# A minibinder for an acidic and nonpolar site on a response regulator

This site on a two-component system response regulator from the Bacteroidota/Chlorobiota group sets a cluster of carboxylates beside leucine, phenylalanine and proline side chains. A binder has to cover nonpolar surface while accommodating charges that are costly to take out of water. Every structure and binding outcome here is predicted by computation, and none is measured.

Target sequence: MAKKVLLAEDDEDNRDLIVFMVKRSGLDIQLLQAENGQEAVSLAEQHIPDLILMDMQMPVMDGFTAVKIIKATPAIQHIPIIAFTAQARVEDKVLTKSIGCIEHYTKPMDPDELTRLIRKYVNI

Starting 64-residue minibinder: SLEEEVIEMAEELIREMKEAGMLTGYKERLLDLIMRIAKVHAKFAEKKVKKMKRKFVREKAARQ

The two are predicted to dock like this:
């Protein structure tokens, strides 16, 4: 069965870019898409993805709040979460690690780096 | 070629954003990535550069 990766990103163009990169990578994964933190939590609970790519700055519910909820939810707290921000501020790196993200990157994702991350955390 | 046209558009947009004081590190990295994508999928890259240009024009007009 195909592994599942959840992308939480409010900007359609940024989601489109990630979709493009995944297609080109040839990775056999199902990409689930959330447009805000609330949808990210709901899809994580519903689908139990193998990896979450979380934009930390989203409307409705931001990524920081979403991560905290996920890590407080026993059924999904095990899922690795990679944080993404437009700027690599030190306080954001410290905060993302403190709430349970395993890595933090700046946007946009380099295609080779995205492929490497998915392979690493999804074991494919 | 379309690839060359897209790369030229992206380079010009970087220059325009810099001159306007609106070039962020994120925007520059994104345009650099789009130029790399143009080498393997020029049509997709063209769409992205044109959309970024439209957003830039709107943002610049709003700053007045």
């Amino acid at each position: 069965m195909a592994k599942k990766v959840l992308l939480a990103e409010d900007d359609e163009d940024n989601r489109d870019l990630i979709v493009f990169m995944v297609k080109r990578s040839g990775l056999d994964i199902q990409l689930l898409q959330a447009e805000n933190g609330q949808e990210a939590v709901s899809l994580a609970e519903q689908h139990i993805p193998d990896l979450i790519l979380m934009d930390m700055q989203m409307p409705v519910m931001d990524g920081f709040t979403a991560v905290k909820i996920i890590k407080a939810t026993p059924a999904i707290q095990h899922i690795p979460i990679i944080a993404f921000t437009a700027q690599a501020r030190v306080e954001d790196k410290v905060l993302t690690k403190s709430i349970g993200c395993i890595e933090h990157y700046t946007k946009p994702m380099d295609p080779d780096e995205l492929t490497r991350l998915i392979r690493k955390y999804v074991n494919i | 070629s379309l690839e060359e046209e897209v790369i030229e558009m992206a380079e010009e947009l970087i220059r325009e954003m810099k001159e306007a004081g609106m070039l962020t590190g994120y925007k520059e990295r994104l345009l650099d990535l789009i130029m790399r994508i143009a080498k393997v999928h020029a049509k997709f890259a063209e769409k992205k550069v044109k959309k970024m240009k439209r957003k830039f024009v709107r943002e610049k007009a709003a700053r007045q």

Each step modifies the best design so far, called the reference.

## Around the target's Phe20 and Pro108

Step 1 changes binder histidine 41 to arginine and phenylalanine 44 to tyrosine. Both original residues touch target Phe20, and the phenylalanine also meets Asp16 and Leu17. The variant is predicted to perform far worse than the reference. No reliable pose emerges, so contacts cannot assign the blame.

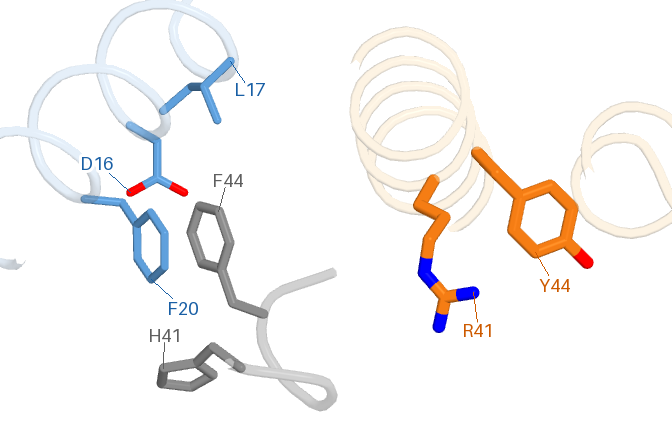
Histidine 41 to arginine and phenylalanine 44 to tyrosine, overlaid on the earlier pose, with old side chains gray, new ones orange, and target Asp16, Leu17 and Phe20 blue. Each close-up shows one of several predicted models, with close polar atoms joined by dashes; some don't hold up in repeat predictions, and the text doesn't count them.

Step 2 changes arginine 29 to tyrosine and leucine 30 to valine in the binder's second helix. Both originals rest on target Pro108, and the arginine hydrogen-bonds to the backbone of Ala86 and Lys107. The computed call is strongly unfavorable. The tyrosine bonds to the target's Met109 backbone instead, and the valine moves to Asn14; either shift may contribute.

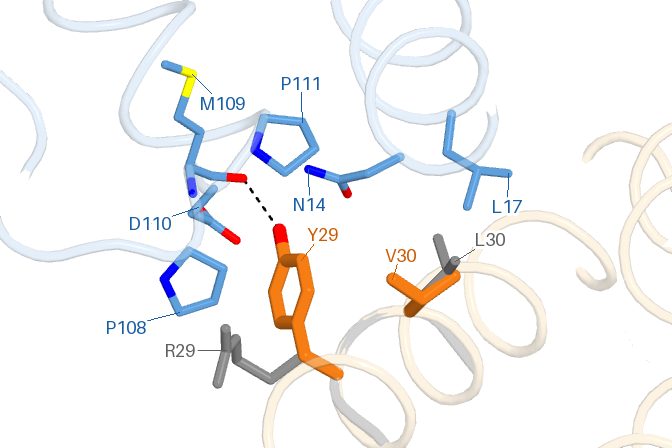
Arginine 29 to tyrosine and leucine 30 to valine near target Asn14, Pro108 and Met109, with the old binder overlaid on the new pose.

Step 3 changes binder leucine 33 to valine, where the leucine spans target Leu17, Pro108 and Pro111. The substitution weakens the predicted interaction. Valine keeps the other contacts but loses Pro108, probably for lack of reach.

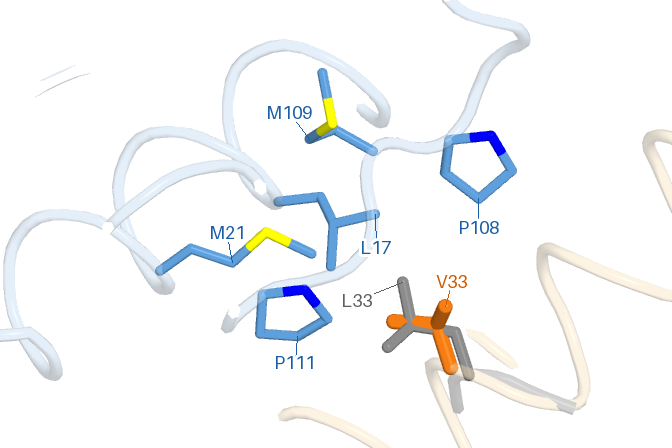
Leucine 33 to valine beside target Leu17, Pro108 and Pro111.

## The acidic cluster and its nonpolar neighbors

Step 4 changes lysine 47 to tyrosine in the binder's third helix, where the lysine has no lasting target contact. Carrying it, the design is expected to bind more strongly and becomes the reference. The tyrosine only grazes target Asp16, while binder Tyr26 switches its hydrogen bond from target Asn14 to Asp11, so the benefit may be indirect.

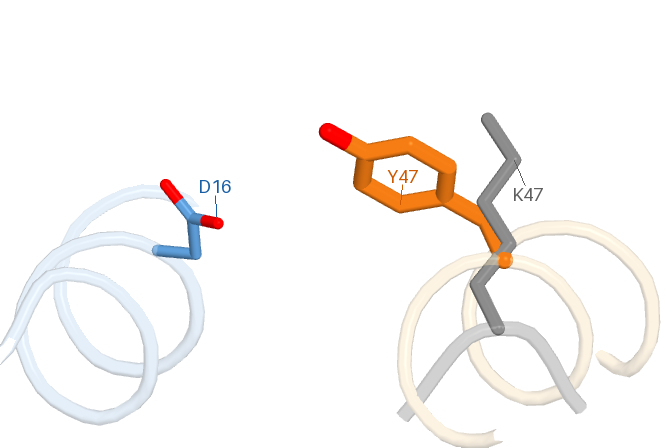
Lysine 47 to tyrosine beside target Asp16.

Step 5 changes binder leucine 30 to lysine, replacing a side chain that lies against target Leu17 and Pro108. This is a large setback for predicted binding. The lysine keeps target Leu17 and bonds to Asn14 but leaves Pro108, and binder Tyr26 loses target Asp11. Those losses plausibly outweigh the new bonds.

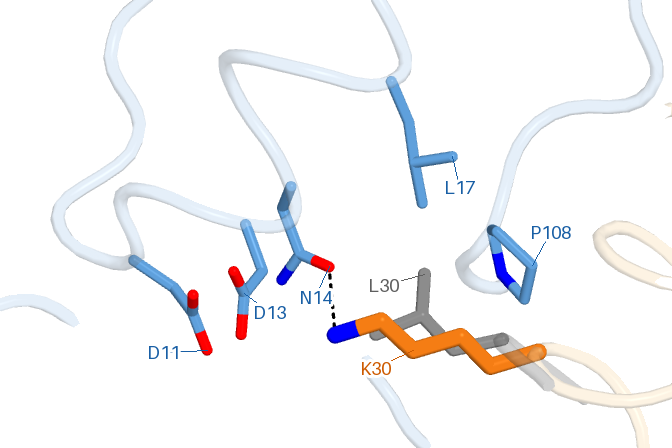
Leucine 30 to lysine among target Asn14, Leu17 and Pro108.

Step 6 changes histidine 41 to methionine in the binder loop that touches target Phe20. The modelled grip is much looser than before. With no dependable pose, the cause remains unexplained.

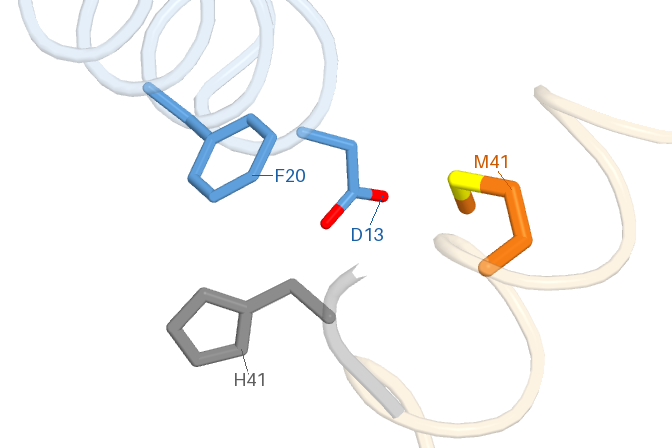
Histidine 41 to methionine, overlaid on the earlier pose, with target Asp13 and Phe20.

Step 7 changes binder leucine 30 to methionine and leucine 33 to serine. Both leucines touch target Pro108, the first also Leu17 and the second Pro111. In the prediction, the variant performs far worse than the reference. Methionine keeps its predecessor's contacts and adds target Asp13, but serine only brushes Leu17 and Met21. Lost proline coverage is a likely cost, though neither substitution is isolated.

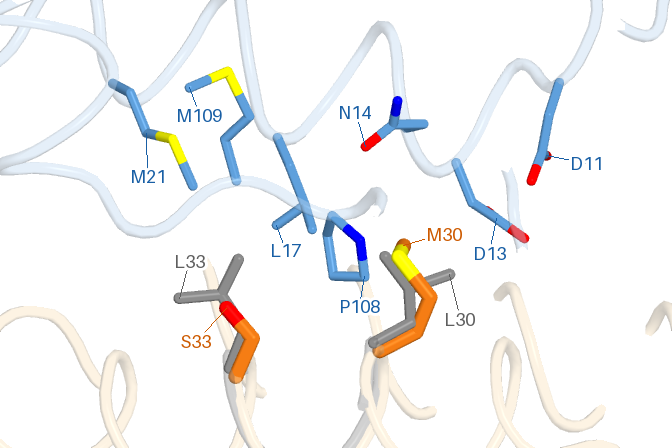
Leucine 30 to methionine and leucine 33 to serine near target Asp13, Leu17, Met21 and Pro108.

Step 8 changes lysine 55 to phenylalanine in the binder's third helix, where the lysine forms salt bridges with target Asp11 and Asp13. The computed verdict is strongly unfavorable. The ring finds no stable partner, suggesting that charge pairing matters here.

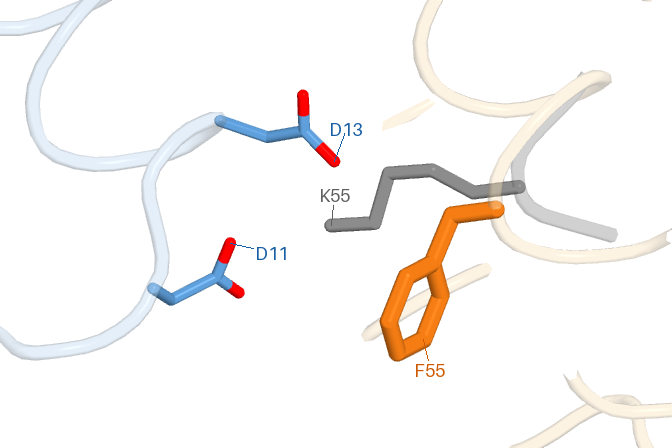
Lysine 55 to phenylalanine near target Asp11 and Asp13.

## The third helix against the target's Asp13 and Asp16

Step 9 changes binder lysine 48 to methionine; this lysine pairs with target Asp13 and Asp16. The substitution strengthens the predicted interaction and is carried forward. Methionine lies against target Asp13, and binder Tyr47 now hydrogen-bonds to target Asp16. Exposed salt bridges often yield little net energy, so nonpolar packing plus the neighbor's bond may be the better trade.

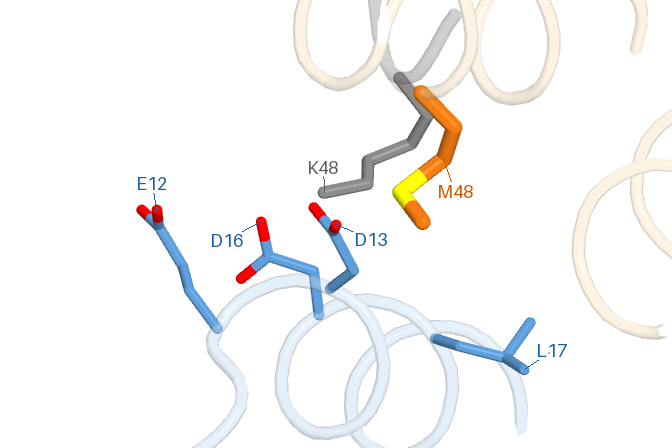
Lysine 48 to methionine beside target Asp13, Asp16 and Leu17.

Step 10 changes binder methionine 48 to glutamine at that contact with target Asp13. With it, the design is expected to bind much more weakly than the reference. Glutamine bonds to the Asp13 backbone, but binder Tyr47 stops packing against target Asp16. Since the two side chains are similar in size, polarity is the likely problem.

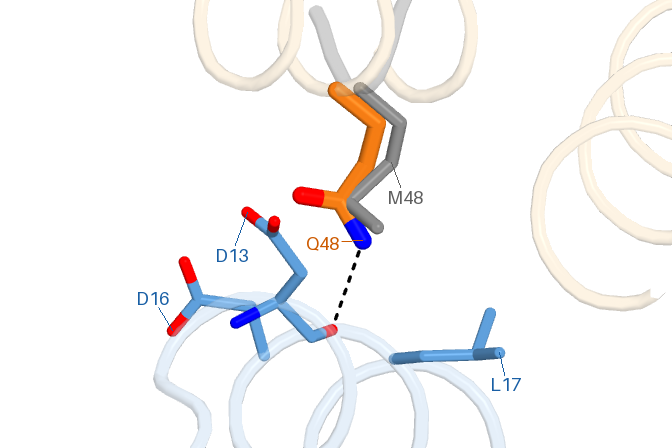
Methionine 48 to glutamine beside target Asp13, Asp16 and Leu17.

Step 11 changes binder valine 40 to glutamate and methionine 48 to histidine. The valine skims target Arg24, and the methionine touches Asp13. Together they are a major setback for modelled binding. Glutamate finds no steady partner, and histidine bonds to the target's Asp13 backbone. Binder Tyr47 loses target Asp16, and binder Ile37 loses target Phe20. This fits a nonpolar preference at position 48, though the glutamate may share responsibility.

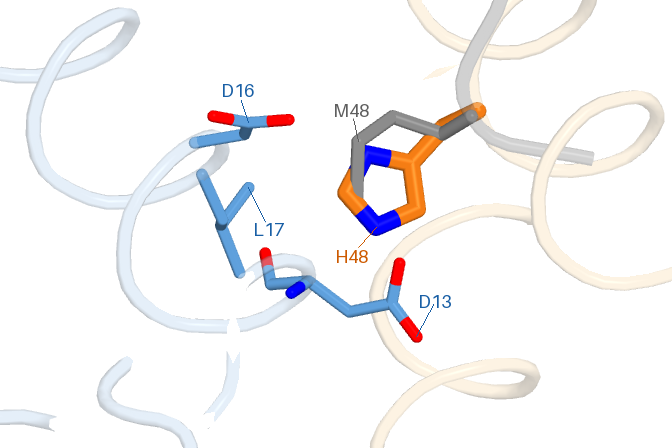
Methionine 48 to histidine beside target Asp13, Asp16 and Leu17.

## The second helix between the target's Asp11 and Asp110

Step 12 changes binder leucine 30 to glutamine and arginine 36 to methionine. The leucine touches target Pro108, and the arginine pairs with Asp110. The predicted grip is tighter, and both substitutions enter the reference. Glutamine keeps target Pro108 and hydrogen-bonds to Asp11, while methionine makes no lasting contact. Binder Lys27 also gains a salt bridge to target Asp13. Glutamine's double role is a plausible explanation, but the pair shares the credit.

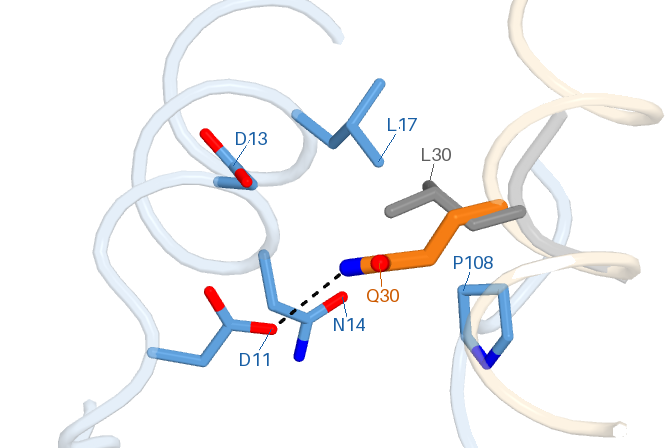
Leucine 30 to glutamine with target Asp11, Asp13 and Pro108.

Step 13 changes binder glutamine 30 to asparagine, shortening the side chain that links target Asp11 and Pro108. The variant is computed to perform far worse than the reference. Like lysine earlier, asparagine turns to target Asn14 and Leu17 and leaves Pro108. Placement of the polar group appears to matter more than its mere presence.

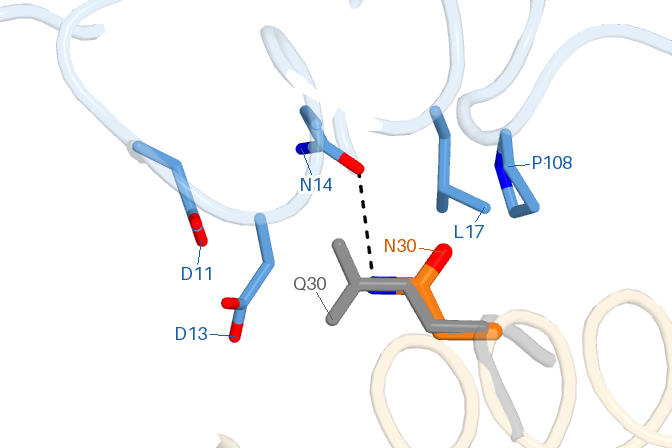
Glutamine 30 to asparagine among target Asp11, Asn14, Leu17 and Pro108.

## Along the target helix from Asp13 to Phe20

Step 14 changes binder isoleucine 37 to asparagine and phenylalanine 44 to aspartate. Both originals touch target Phe20, and the phenylalanine also covers Leu17. The predicted effect is strongly unfavorable, and the pose becomes uncertain. Lost nonpolar surface and a new carboxylate near target Asp16 could each contribute.

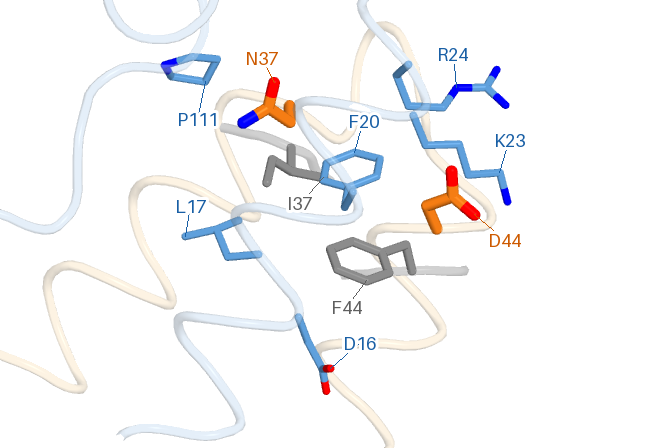
Isoleucine 37 to asparagine and phenylalanine 44 to aspartate near target Asp16, Leu17 and Phe20.

Step 15 changes methionine 52 to lysine in the binder's third helix, where methionine rests against target Asp13. The substitution greatly weakens the modelled interaction. A lysine near aspartate looks attractive, but no trustworthy pose is available to explain the result.

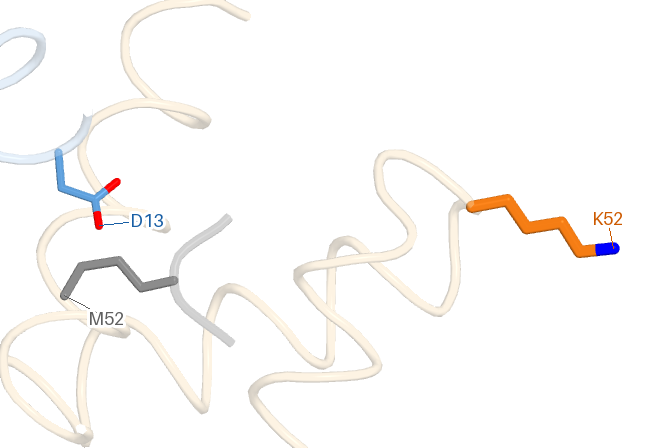
Methionine 52 to lysine, overlaid on the earlier pose, beside target Asp13.

Step 16 changes binder arginine 15 to lysine and histidine 41 to aspartate. The arginine, in the first helix, has no regular target contact; the histidine touches target Phe20. Carrying both, the design is expected to bind about as well as the reference, which stays. Lysine remains off the interface and aspartate keeps Phe20, which may explain the tolerance.

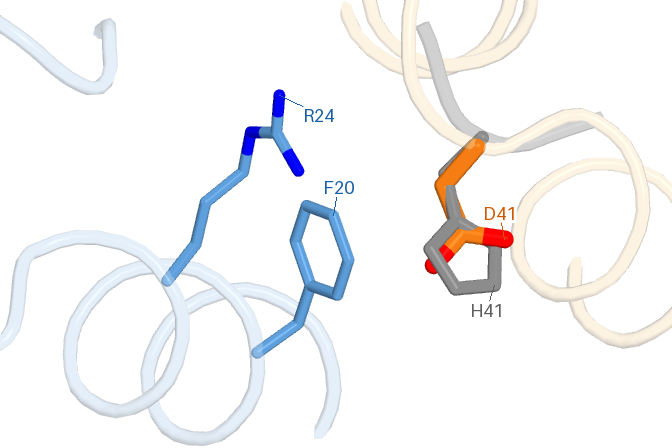
Histidine 41 to aspartate near target Phe20 and Arg24.

Step 17 changes binder phenylalanine 44 to tyrosine alone, where the ring covers target Leu17 and Phe20. The change is roughly neutral for predicted binding and is not kept. Tyrosine retains target Phe20 and hydrogen-bonds to the side chain and backbone of Asp16, perhaps offsetting the loss of Leu17.

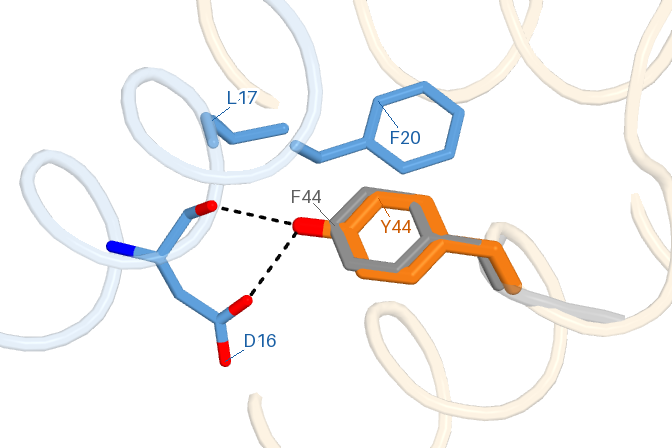
Phenylalanine 44 to tyrosine beside target Asp16, Leu17 and Phe20.

Step 18 changes binder histidine 41 to aspartate alone, at the loop's contact with target Phe20. The computed grip is about as tight as before, and the reference stands. Aspartate preserves that contact, although binder Phe44 loses target Leu17. The contacts do not explain why aspartate is tolerated when methionine, in an earlier reference, is not.

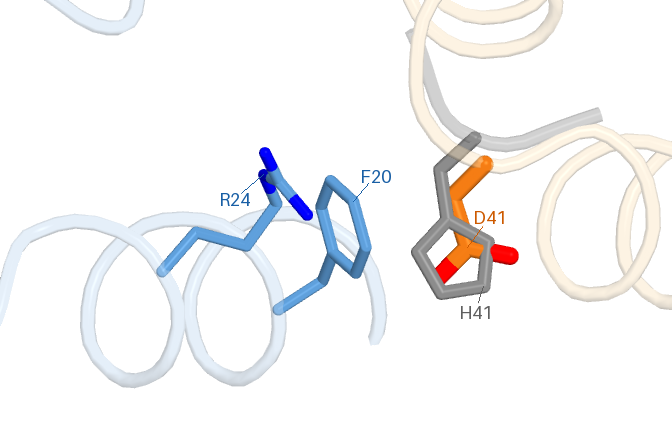
Histidine 41 to aspartate with target Phe20 and Arg24.

## The target surface at Asp11, Ala86 and Lys107

Step 19 changes tyrosine 26 to arginine in the binder's second helix. The tyrosine hydrogen-bonds to target Asp11 and lies against it, Ala86, Lys107 and Pro108. The variant is predicted to perform far worse than the reference. Arginine forms a salt bridge with target Asp11 but gives up the other partners, and binder Arg29 loses its bond to target Ala86. Charge apparently cannot replace the ring's packing.

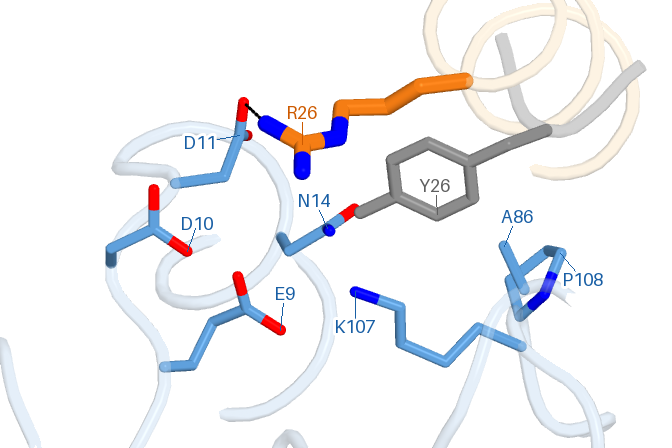
Tyrosine 26 to arginine among target Asp11, Ala86, Lys107 and Pro108.

## The whole interface

The best design is the reference from step 12, which combines leucine 30 to glutamine, arginine 36 to methionine, lysine 47 to tyrosine and lysine 48 to methionine. Its predicted binding is far better than that of the start, and its interface is modelled with confidence.

Final sequence: SLEEEVIEMAEELIREMKEAGMLTGYKERQLDLIMMIAKVHAKFAEYMVKKMKRKFVREKAARQ

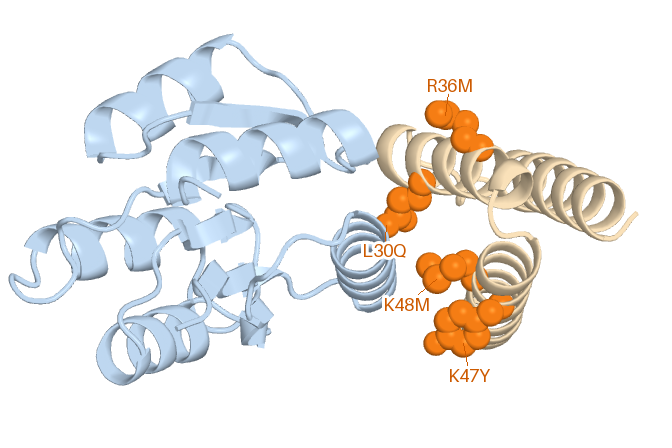
The final complex, with the target pale blue, the binder pale orange, and side chains that differ from the start as orange spheres.

Around target Pro108, the predictions favor packing combined with well-placed hydrogen bonds. The binder's Tyr26 and Gln30 touch that proline while bonding to target Asp11, and binder Arg29 holds the target backbone. Binder position 33 does best with leucine's nonpolar reach. Target Phe20 is covered by binder Ile37, a phenylalanine or tyrosine at 44, and a histidine or aspartate at 41.

At the acidic cluster, the predictions favor a mixed binder surface, with lysine at 55, tyrosine at 47 and methionine at 48 and 52. They argue against answering every carboxylate with a positive charge, placing polar side chains at binder position 48, shortening Gln30 or Leu33, or putting methionine at 41.